# Editing a nanobody against a Limnothrix acetyltransferase

Target, an acetyltransferase from Limnothrix (possibly one domain of it): MTIDDLAPVFHLGEQLFQNELYPTLYRTWDEWEVTGLYNTDPEYCLIAEVEGEFAGFVLGTVIEKQVTYGYINWLGVDHRFQRRGVADSLVDRFVERTIHQGARSLFIDTDPANEPAVKFFTRKGFDNVRRHVYMSLDLGQHPYFGRLIDYEQDQVERAARKHRRRAKG

Starting nanobody (VHH): EVQLVESGGGLVQTGDSLRLSCAASGSTSGIDIMAWFRQAPGKQRELVARVDTGLSTNYADFAKVRFTISRDTAKQTVYLQMSSLRPEDTAVYYCAVVHLFSLYWGQGTQVTVSS

Modelled complex:
């Protein structure tokens, strides 16, 4: 994947990874996500072509800690190239590159309701299924946020009242 | 490959109901999400509602009260029941299907709501 591939990758993902289609998705597809992954881990950002045409992509990363592991963040295929082995090839190449980097584990996450994706990755040899509880806190509804907003409004009013007092004398 | 056939659009009056259908055929075993989008003239295409294989739904704010999405897994058909239609619901309604890692679109069906 080169810098010239960023636009087609971004536009395909805009169609595939709409937040409204995936209300449980904790990652957001945007231009910053694509450029961030490309700038950080360009070796793990792969595209596929069929007869010279852009057909799909896989974006991921390799994380080097005590144990090196890979992670597939995004996988997308243009519908015109379905059943041409595009997703299979992208994942196989991603696996090869992460092994070359010394990774011993490769991770993905998907919605359990996405049975076709679960079957696909199971066929690719993914196992060790772990179920997690993903939880969020709406900070806009938190009492501290309300107190912070009240404090900021009070500072603005104090400044405005001080200005009016000086003008009146 | 998946083929989508939409039906049920038409011209109706404010307050009427309409039921859209979209039948998927071909390689339907890979279908995850079935959805309805709409596009009014001069506007961007926007989600109306989606449903997954577990029948979990999500609706756009404008649709939460008046529209109901449903799915017949045996027929691989998705429906949109629209009630209390308003002129602002006038748009081309598109069926969309997530098949594995791809998104397929239908040709669209026109819904026109007159005053």
């Amino acid at each position: 994947m080169t810098i010239d591939d960023l636009a087609p990758v971004f536009h395909l993902g805009e169609q595939l990874f709409q937040n409204e289609l995936y209300p449980t998705l904790y990652r957001t597809w945007d231009e910053w996500e694509v450029t961030g992954l490309y700038n950080t881990d360009p070796e793990y950002c792969l595209i596929a072509e069929v007869e010279g045409e852009f057909a799909g992509f896989v974006l991921g990363t390799v994380i080097e800690k005590q144990v090196t592991y890979g992670y597939i963040n995004w996988l997308g295929v243009d519908h015109r190239f379905q059943r041409r082995g595009v997703a299979d090839s992208l994942v196989d190449r991603f696996v090869e590159r992460t092994i070359h980097q010394g990774a011993r584990s490769l991770f993905i996450d998907t919605d359990p309701a996405n049975e076709p994706a679960v079957k696909f990755f199971t066929r690719k040899g993914f196992d060790n299924v772990r179920r997690h509880v993903y939880m969020s806190l709406d900070l806009g509804q938190h009492p501290y946020f309300g107190r912070l907003i009240d404090y900021e409004q009070d500072q603005v009013e104090r400044a405005a009242r001080k200005h009016r007092r000086r003008a009146k004398g | 490959e998946v083929q989508l056939v939409e039906s049920g659009g038409g011209l109706v009056q404010t307050g009427d109901s309409l039921r859209l259908s979209c039948a998927a055929s071909g390689s339907t075993s890979g279908i995850d999400i079935m959805a309805w989008f709409r596009q009014a003239p001069g506007k961007q295409r926007e989600l109306v509602a989606r449903v997954d294989t577990g029948l979990s739904t999500n609706y756009a704010d404008f649709a939460k009260v008046r529209f109901t999405i449903s799915r017949d897994t045996a027929k691989q058909t998705v429906y949109l029941q629209m009630s209390s239609l308003r002129p602002e619901d006038t748009a081309v309604y598109y069926c969309a299907v997530v098949h594995l890692f791809s998104l397929y679109w239908g040709q669209g069906t026109q819904v026109t709501v007159s005053s």

The site combines helices and loops with a short strand. Target residues L75, G76, V77, A87, A117, F120 and F121 formed a hydrophobic pocket around the binder's F101, bordered by the target's polar H79, Q82 and R83. The binder also met the target at Q15–P23 and D111–P116.

All structures and binding outcomes here were computed, not measured. Numbering is sequential along each chain, rather than by an antibody scheme. Each trial was compared with the parent, the best design up to that point.

## CDR3 and the L21 patch

Trial 1, N58P+S102N, scored far below the parent and yielded no reliable model of the complex. Binder N58 had hydrogen-bonded to the backbone of target E20, and binder S102 to the target's V77 backbone and Q82. Proline cannot donate that bond and asparagine may be too long for serine's place, so either could be responsible.

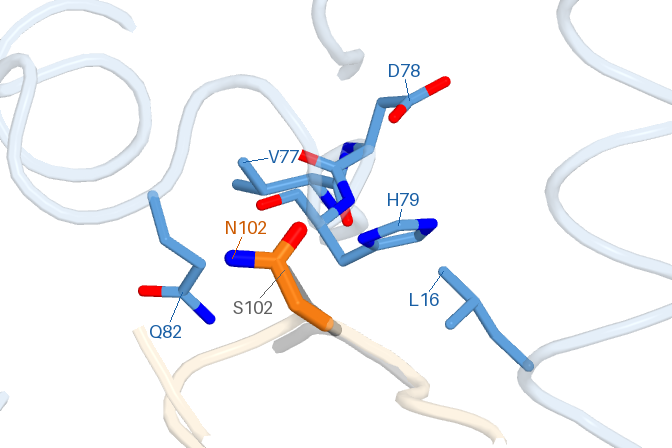
S102N laid onto the parent's pose near target V77, H79 and Q82, with the old side chain gray, the new one orange and target residues blue. These views use one predicted model apiece and draw its polar contacts as dashes; the text follows the consensus of the predictions, so the two can differ.

With F101D+Y104R in trial 2, predicted affinity fell steeply, and the binder could not be placed with confidence. F101 had filled the target's pocket, while Y104 lay against target H79 and Q82. Burying a carboxylate in place of a phenyl ring is probably costly, though the arginine may have contributed.

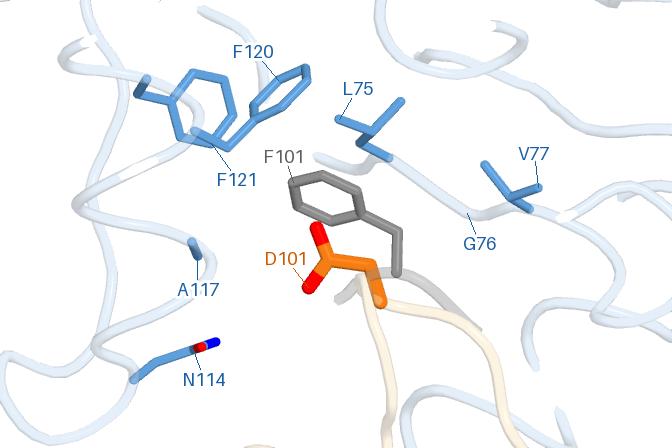
F101D laid onto the parent's pose among target L75, V77, A117, F120 and F121.

In trial 3, V98F+Y104N was predicted to be harmful. F98 reached target L16 and Y22, where valine had only grazed L21 and Y22, and N104 hydrogen-bonded to target Q82. However, binder S102 lost its own bond to Q82, and binder D52 left target A113. The larger ring may have nudged the binder out of position.

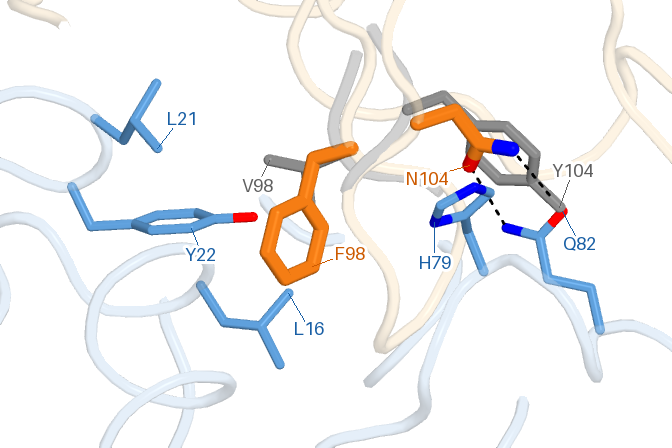
V98F+Y104N with target L16, L21, Y22, H79 and Q82.

Predicted affinity decreased sharply with F101T+S102V in trial 4, leaving the binding mode uncertain. Threonine would fill little of the pocket F101 had occupied, and valine lacks the hydroxyl that S102 offered to the target's V77 and Q82 region.

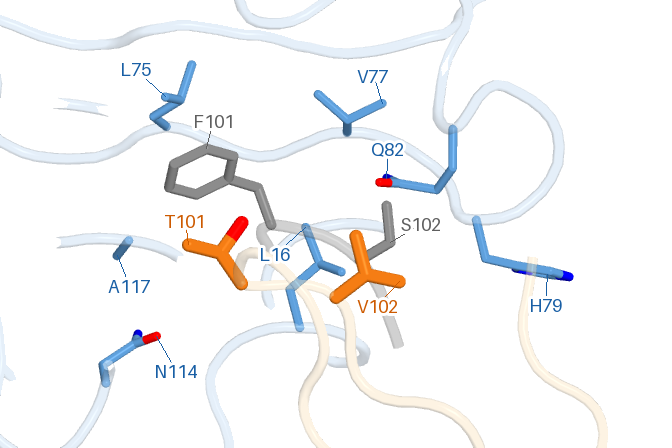
F101T+S102V near target L75, V77, H79, Q82 and A117.

Trial 5 introduced R50I+N58T and scored well below the parent, again without a dependable pose. In CDR2, R50 and N58 had bonded to the backbones of target L21 and E20, respectively, and both rested against P23. Isoleucine has no side-chain donor, and threonine may be too short to reach.

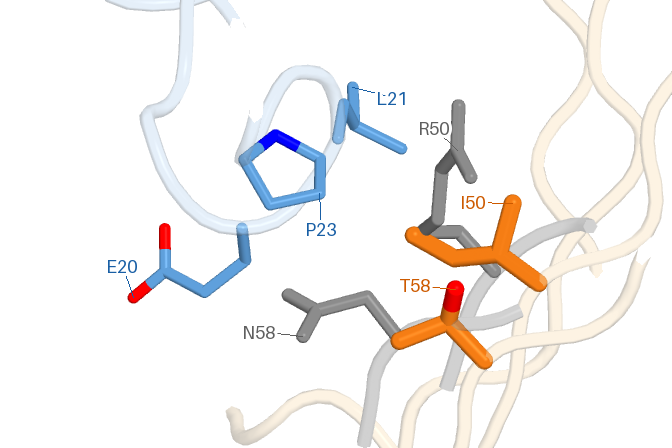
R50I+N58T beside target E20, L21 and P23.

I33W+N58K, in trial 6, was predicted to be very harmful, and no trustworthy complex emerged. I33 in CDR1 had nestled against target L21 and Y22, where tryptophan may not fit. Lysine might have suited the acidic target E20, but it replaced an asparagine already bonded to that residue's backbone.

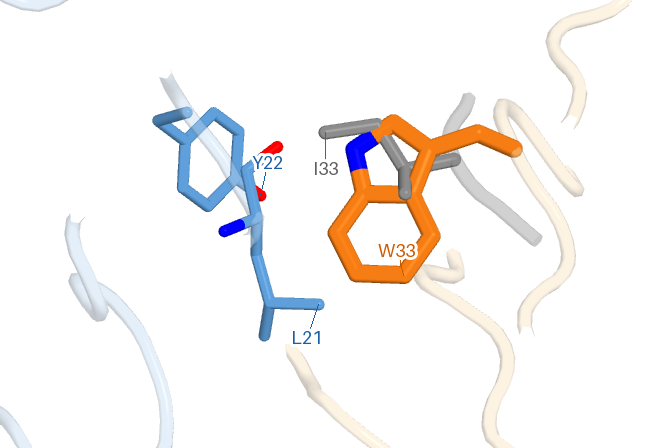
I33W against target L21 and Y22.

For S102N+L103S in trial 7, predicted affinity dropped heavily and the pose was unresolved. The pair replaced the hydrogen-bonding serine and the leucine that lay against target Q15. N102 also featured in trial 1, which casts suspicion on it without isolating it.

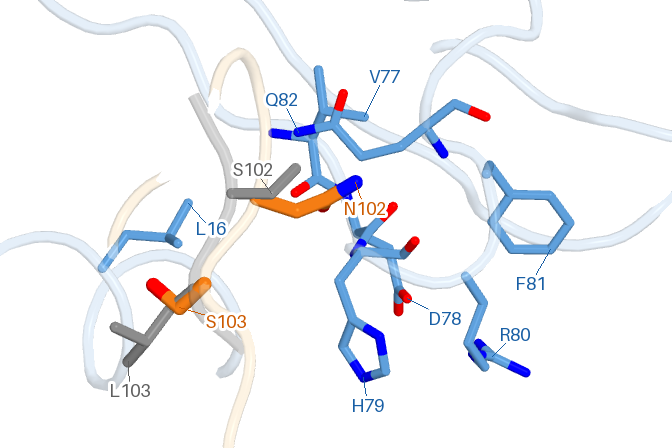
S102N+L103S laid onto the parent's pose near target L16, V77, H79 and Q82.

## CDR2 and the A113 loop

Trial 8, T53V+N58P, scored far below the parent, with no credible placement on the target. Valine keeps threonine's shape but lacks the hydroxyl with which T53 bonded to the backbone of target A113. Proline again removed the donor to target E20, so two backbone anchors were probably lost together.

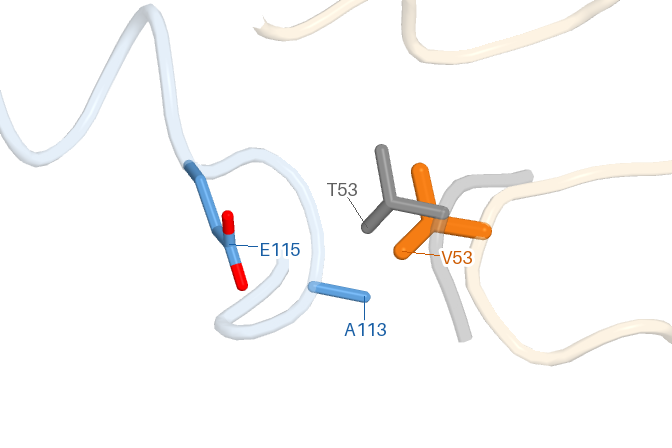
T53V near target A113 and E115.

In trial 9, G54L+Y104H was predicted to be harmless but no improvement, and the parent was retained. L54 leaned on target A113, which glycine had hardly reached. H104 preserved the contacts with target H79 and Q82 and added a hydrogen bond to the latter. Both positions seemed tolerant, although opposing effects could have cancelled.

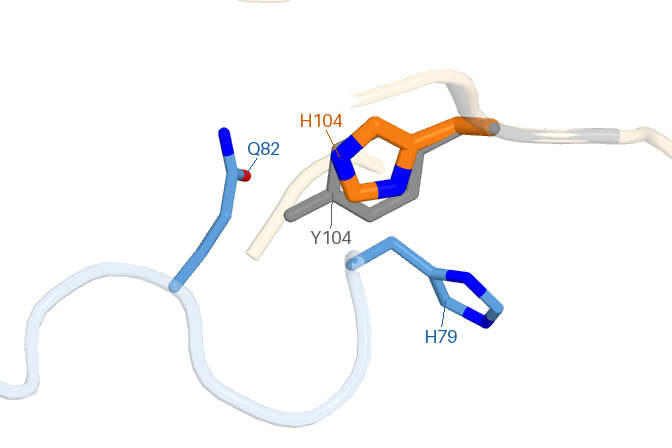
Y104H beside target H79 and Q82.

Predicted affinity decreased with D32V+D52Y in trial 10. V32 touched target N114 and P116 but gave up the hydrogen bond to N114. Y52 replaced a like-charge pairing with target D111 by direct contact, yet binder T53 and N58 lost their bonds to the target's backbone. Those losses may have outweighed the electrostatic relief.

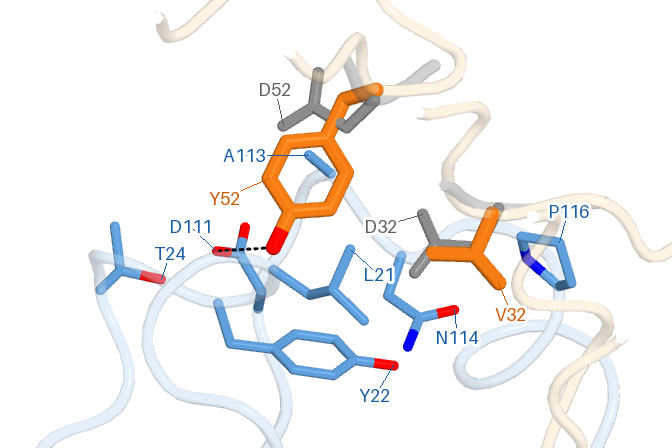
D32V+D52Y with target D111, A113, N114 and P116.

## The rim from Y22 to R83

With D32Y+H99E in trial 11, predicted affinity rose, and this design became the parent. Y32 traded aspartate's hydrogen bond to target N114 for broad contact across Y22, A113 and N114. E99 kept histidine's bonds to target Q82 and added a salt bridge with R83. Wider coverage and complementary charge are both plausible causes.

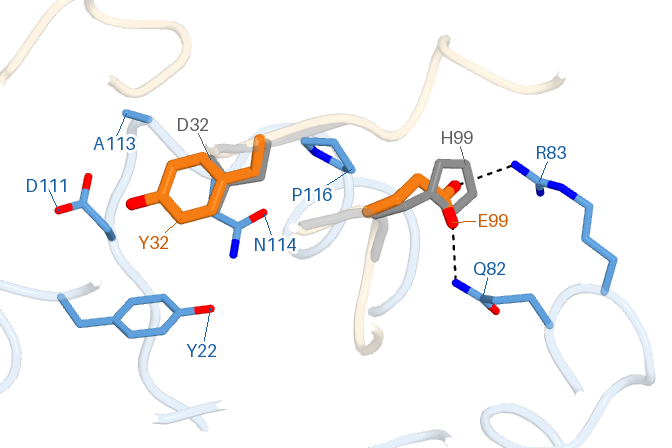
D32Y+H99E with target Y22, Q82, R83, A113 and N114.

Trial 12, S102T+L103S, scored below the new parent. T102 held the bond to the backbone of target V77 and added one to H79, but lost Q82. S103 exchanged leucine's packing against target Q15 for a bond to its backbone. Binder E99 and N58 each lost a hydrogen bond too, suggesting that even modest changes here disturb the wider fit.

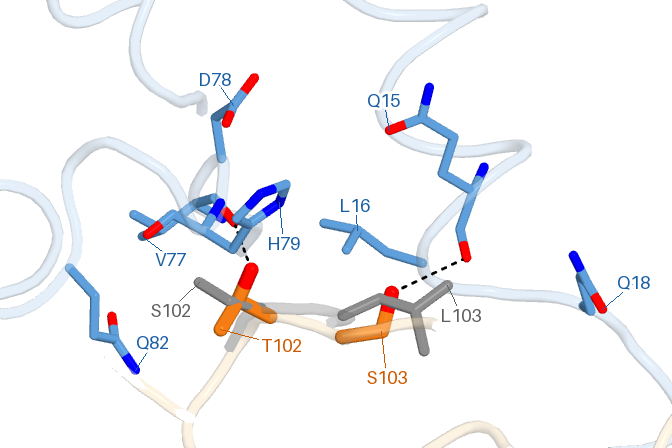
S102T+L103S near target Q15, V77, H79 and Q82.

S29R+R50K was predicted to be harmful in trial 13. R29 found no lasting partner, where serine had brushed target P116. K50 still bonded to the backbone of target L21 but lost P23. Binder Y32 and I33 also parted from target Y22, and N58 lost its bond to target E20. Arginine's broad guanidinium group may help organize this patch in a way lysine cannot.

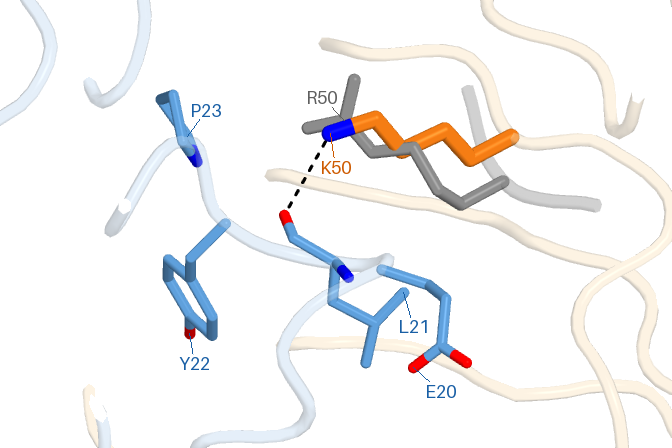
R50K beside target E20, L21, Y22 and P23.

In trial 14, G30D+Y104V increased predicted affinity, and both edits were carried forward. G30 in CDR1 had only skimmed target P116, whereas D30 formed another salt bridge with target R83. V104 largely withdrew from target H79 and Q82, and binder E99 and S102 each lost a bond to Q82. The new charge pair is the likelier source of the gain, though it was not tested alone.

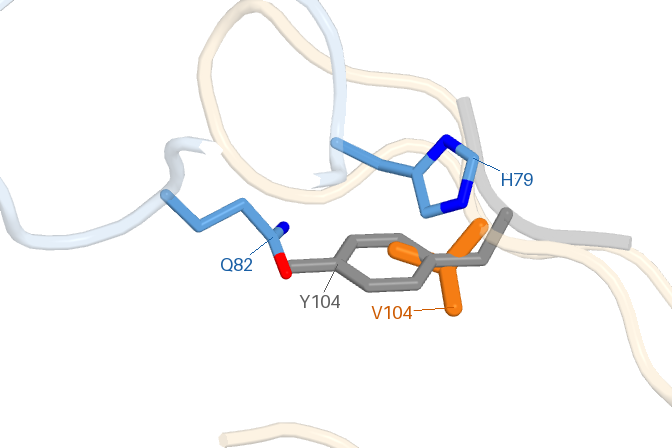
Y104V next to target H79 and Q82.

Predicted affinity fell with Y32D+V104N in trial 15. D32 recovered its hydrogen bond to target N114 but surrendered tyrosine's contacts with Y22, A113 and P116. N104, like valine, stayed at the fringe of target H79 and Q82, which points to the missing ring as the main cost.

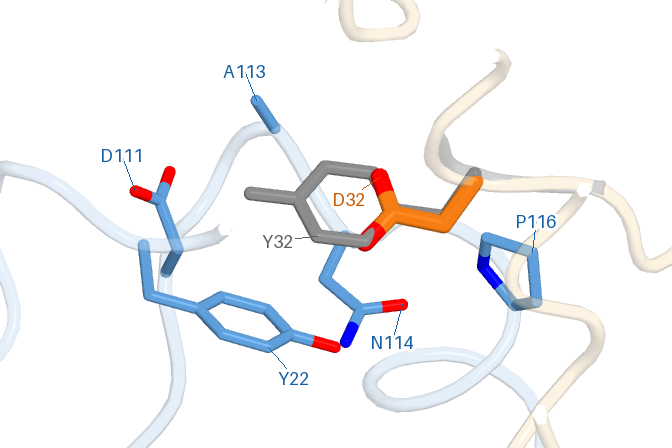
Y32D with target Y22, A113, N114 and P116.

Trial 16, Y32V+L103F, scored far below the parent. V32 kept target N114 and P116 but could not reach Y22 or A113. F103 added target L21 to its contact with Q15, while binder S102 lost its bond to the backbone of target V77 and F101 shifted from A117 toward V77. The bulkier residue may have displaced CDR3, compounding the loss of tyrosine.

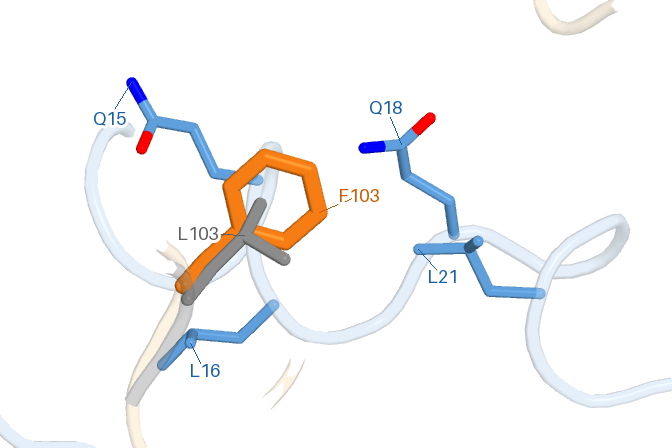
L103F among target Q15, L16, Q18 and L21.

G54R+E99D, in trial 17, was predicted to be helpful and was kept. Unlike glycine, R54 lay along target P112 and A113, and it hydrogen-bonded to the P112 backbone. D99 retained glutamate's bond to target Q82 and salt bridge with R83, and restored the bond from its own backbone to Q82. Arginine's polar reach and the shorter acid's fit could each have helped.

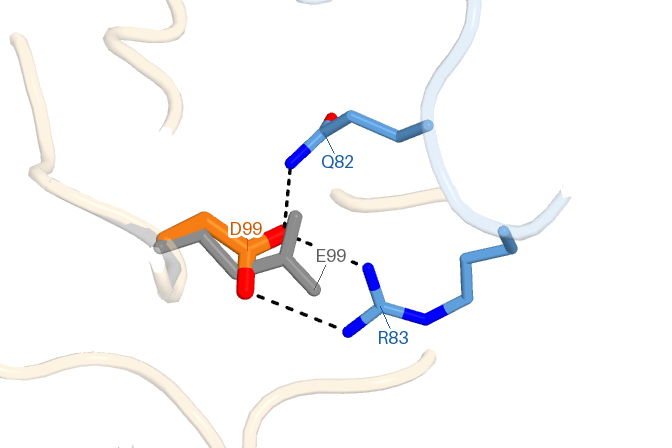
E99D beside target Q82 and R83.

## The whole interface

The design from trial 17 was the best overall, scoring far above the start with a confidently predicted interface. Its net edits were G30D+D32Y+G54R+H99D+Y104V.

Final nanobody: EVQLVESGGGLVQTGDSLRLSCAASGSTSDIYIMAWFRQAPGKQRELVARVDTRLSTNYADFAKVRFTISRDTAKQTVYLQMSSLRPEDTAVYYCAVVDLFSLVWGQGTQVTVSS

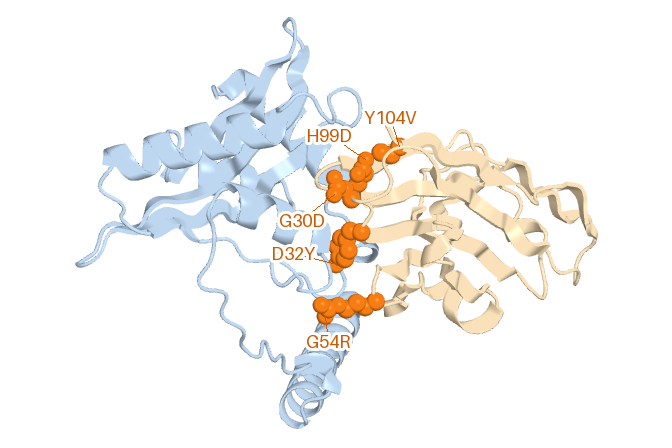
The final complex, with the target pale blue, the binder pale orange and side chains that differ from the start as orange spheres.

The predictions favor a large hydrophobic residue, F101, in the target's pocket, followed by the small hydroxyl of S102 at the V77 backbone and by L103 against target Q15. At the target's E20–P23 stretch, they favor compact I33 and the hydrogen-bond donors R50 and N58, with T53 anchoring the backbone of target A113.

Around that core, the preferred designs placed acids at binder positions 30 and 99 facing target R83, tyrosine at 32 spanning target Y22 and the A113 loop, and arginine at 54 reaching target P112. Position 104 appeared fairly permissive.

Since every trial paired two edits, individual assignments remain inferences. With that caveat, the predictions argue against small polar or charged residues at 101, replacing R50, T53, N58 or S102, and shrinking Y32. They also discourage bulky aromatics at 33, 52, 98 and 103. Where those could be modelled, their added contacts came with the loss of existing hydrogen bonds.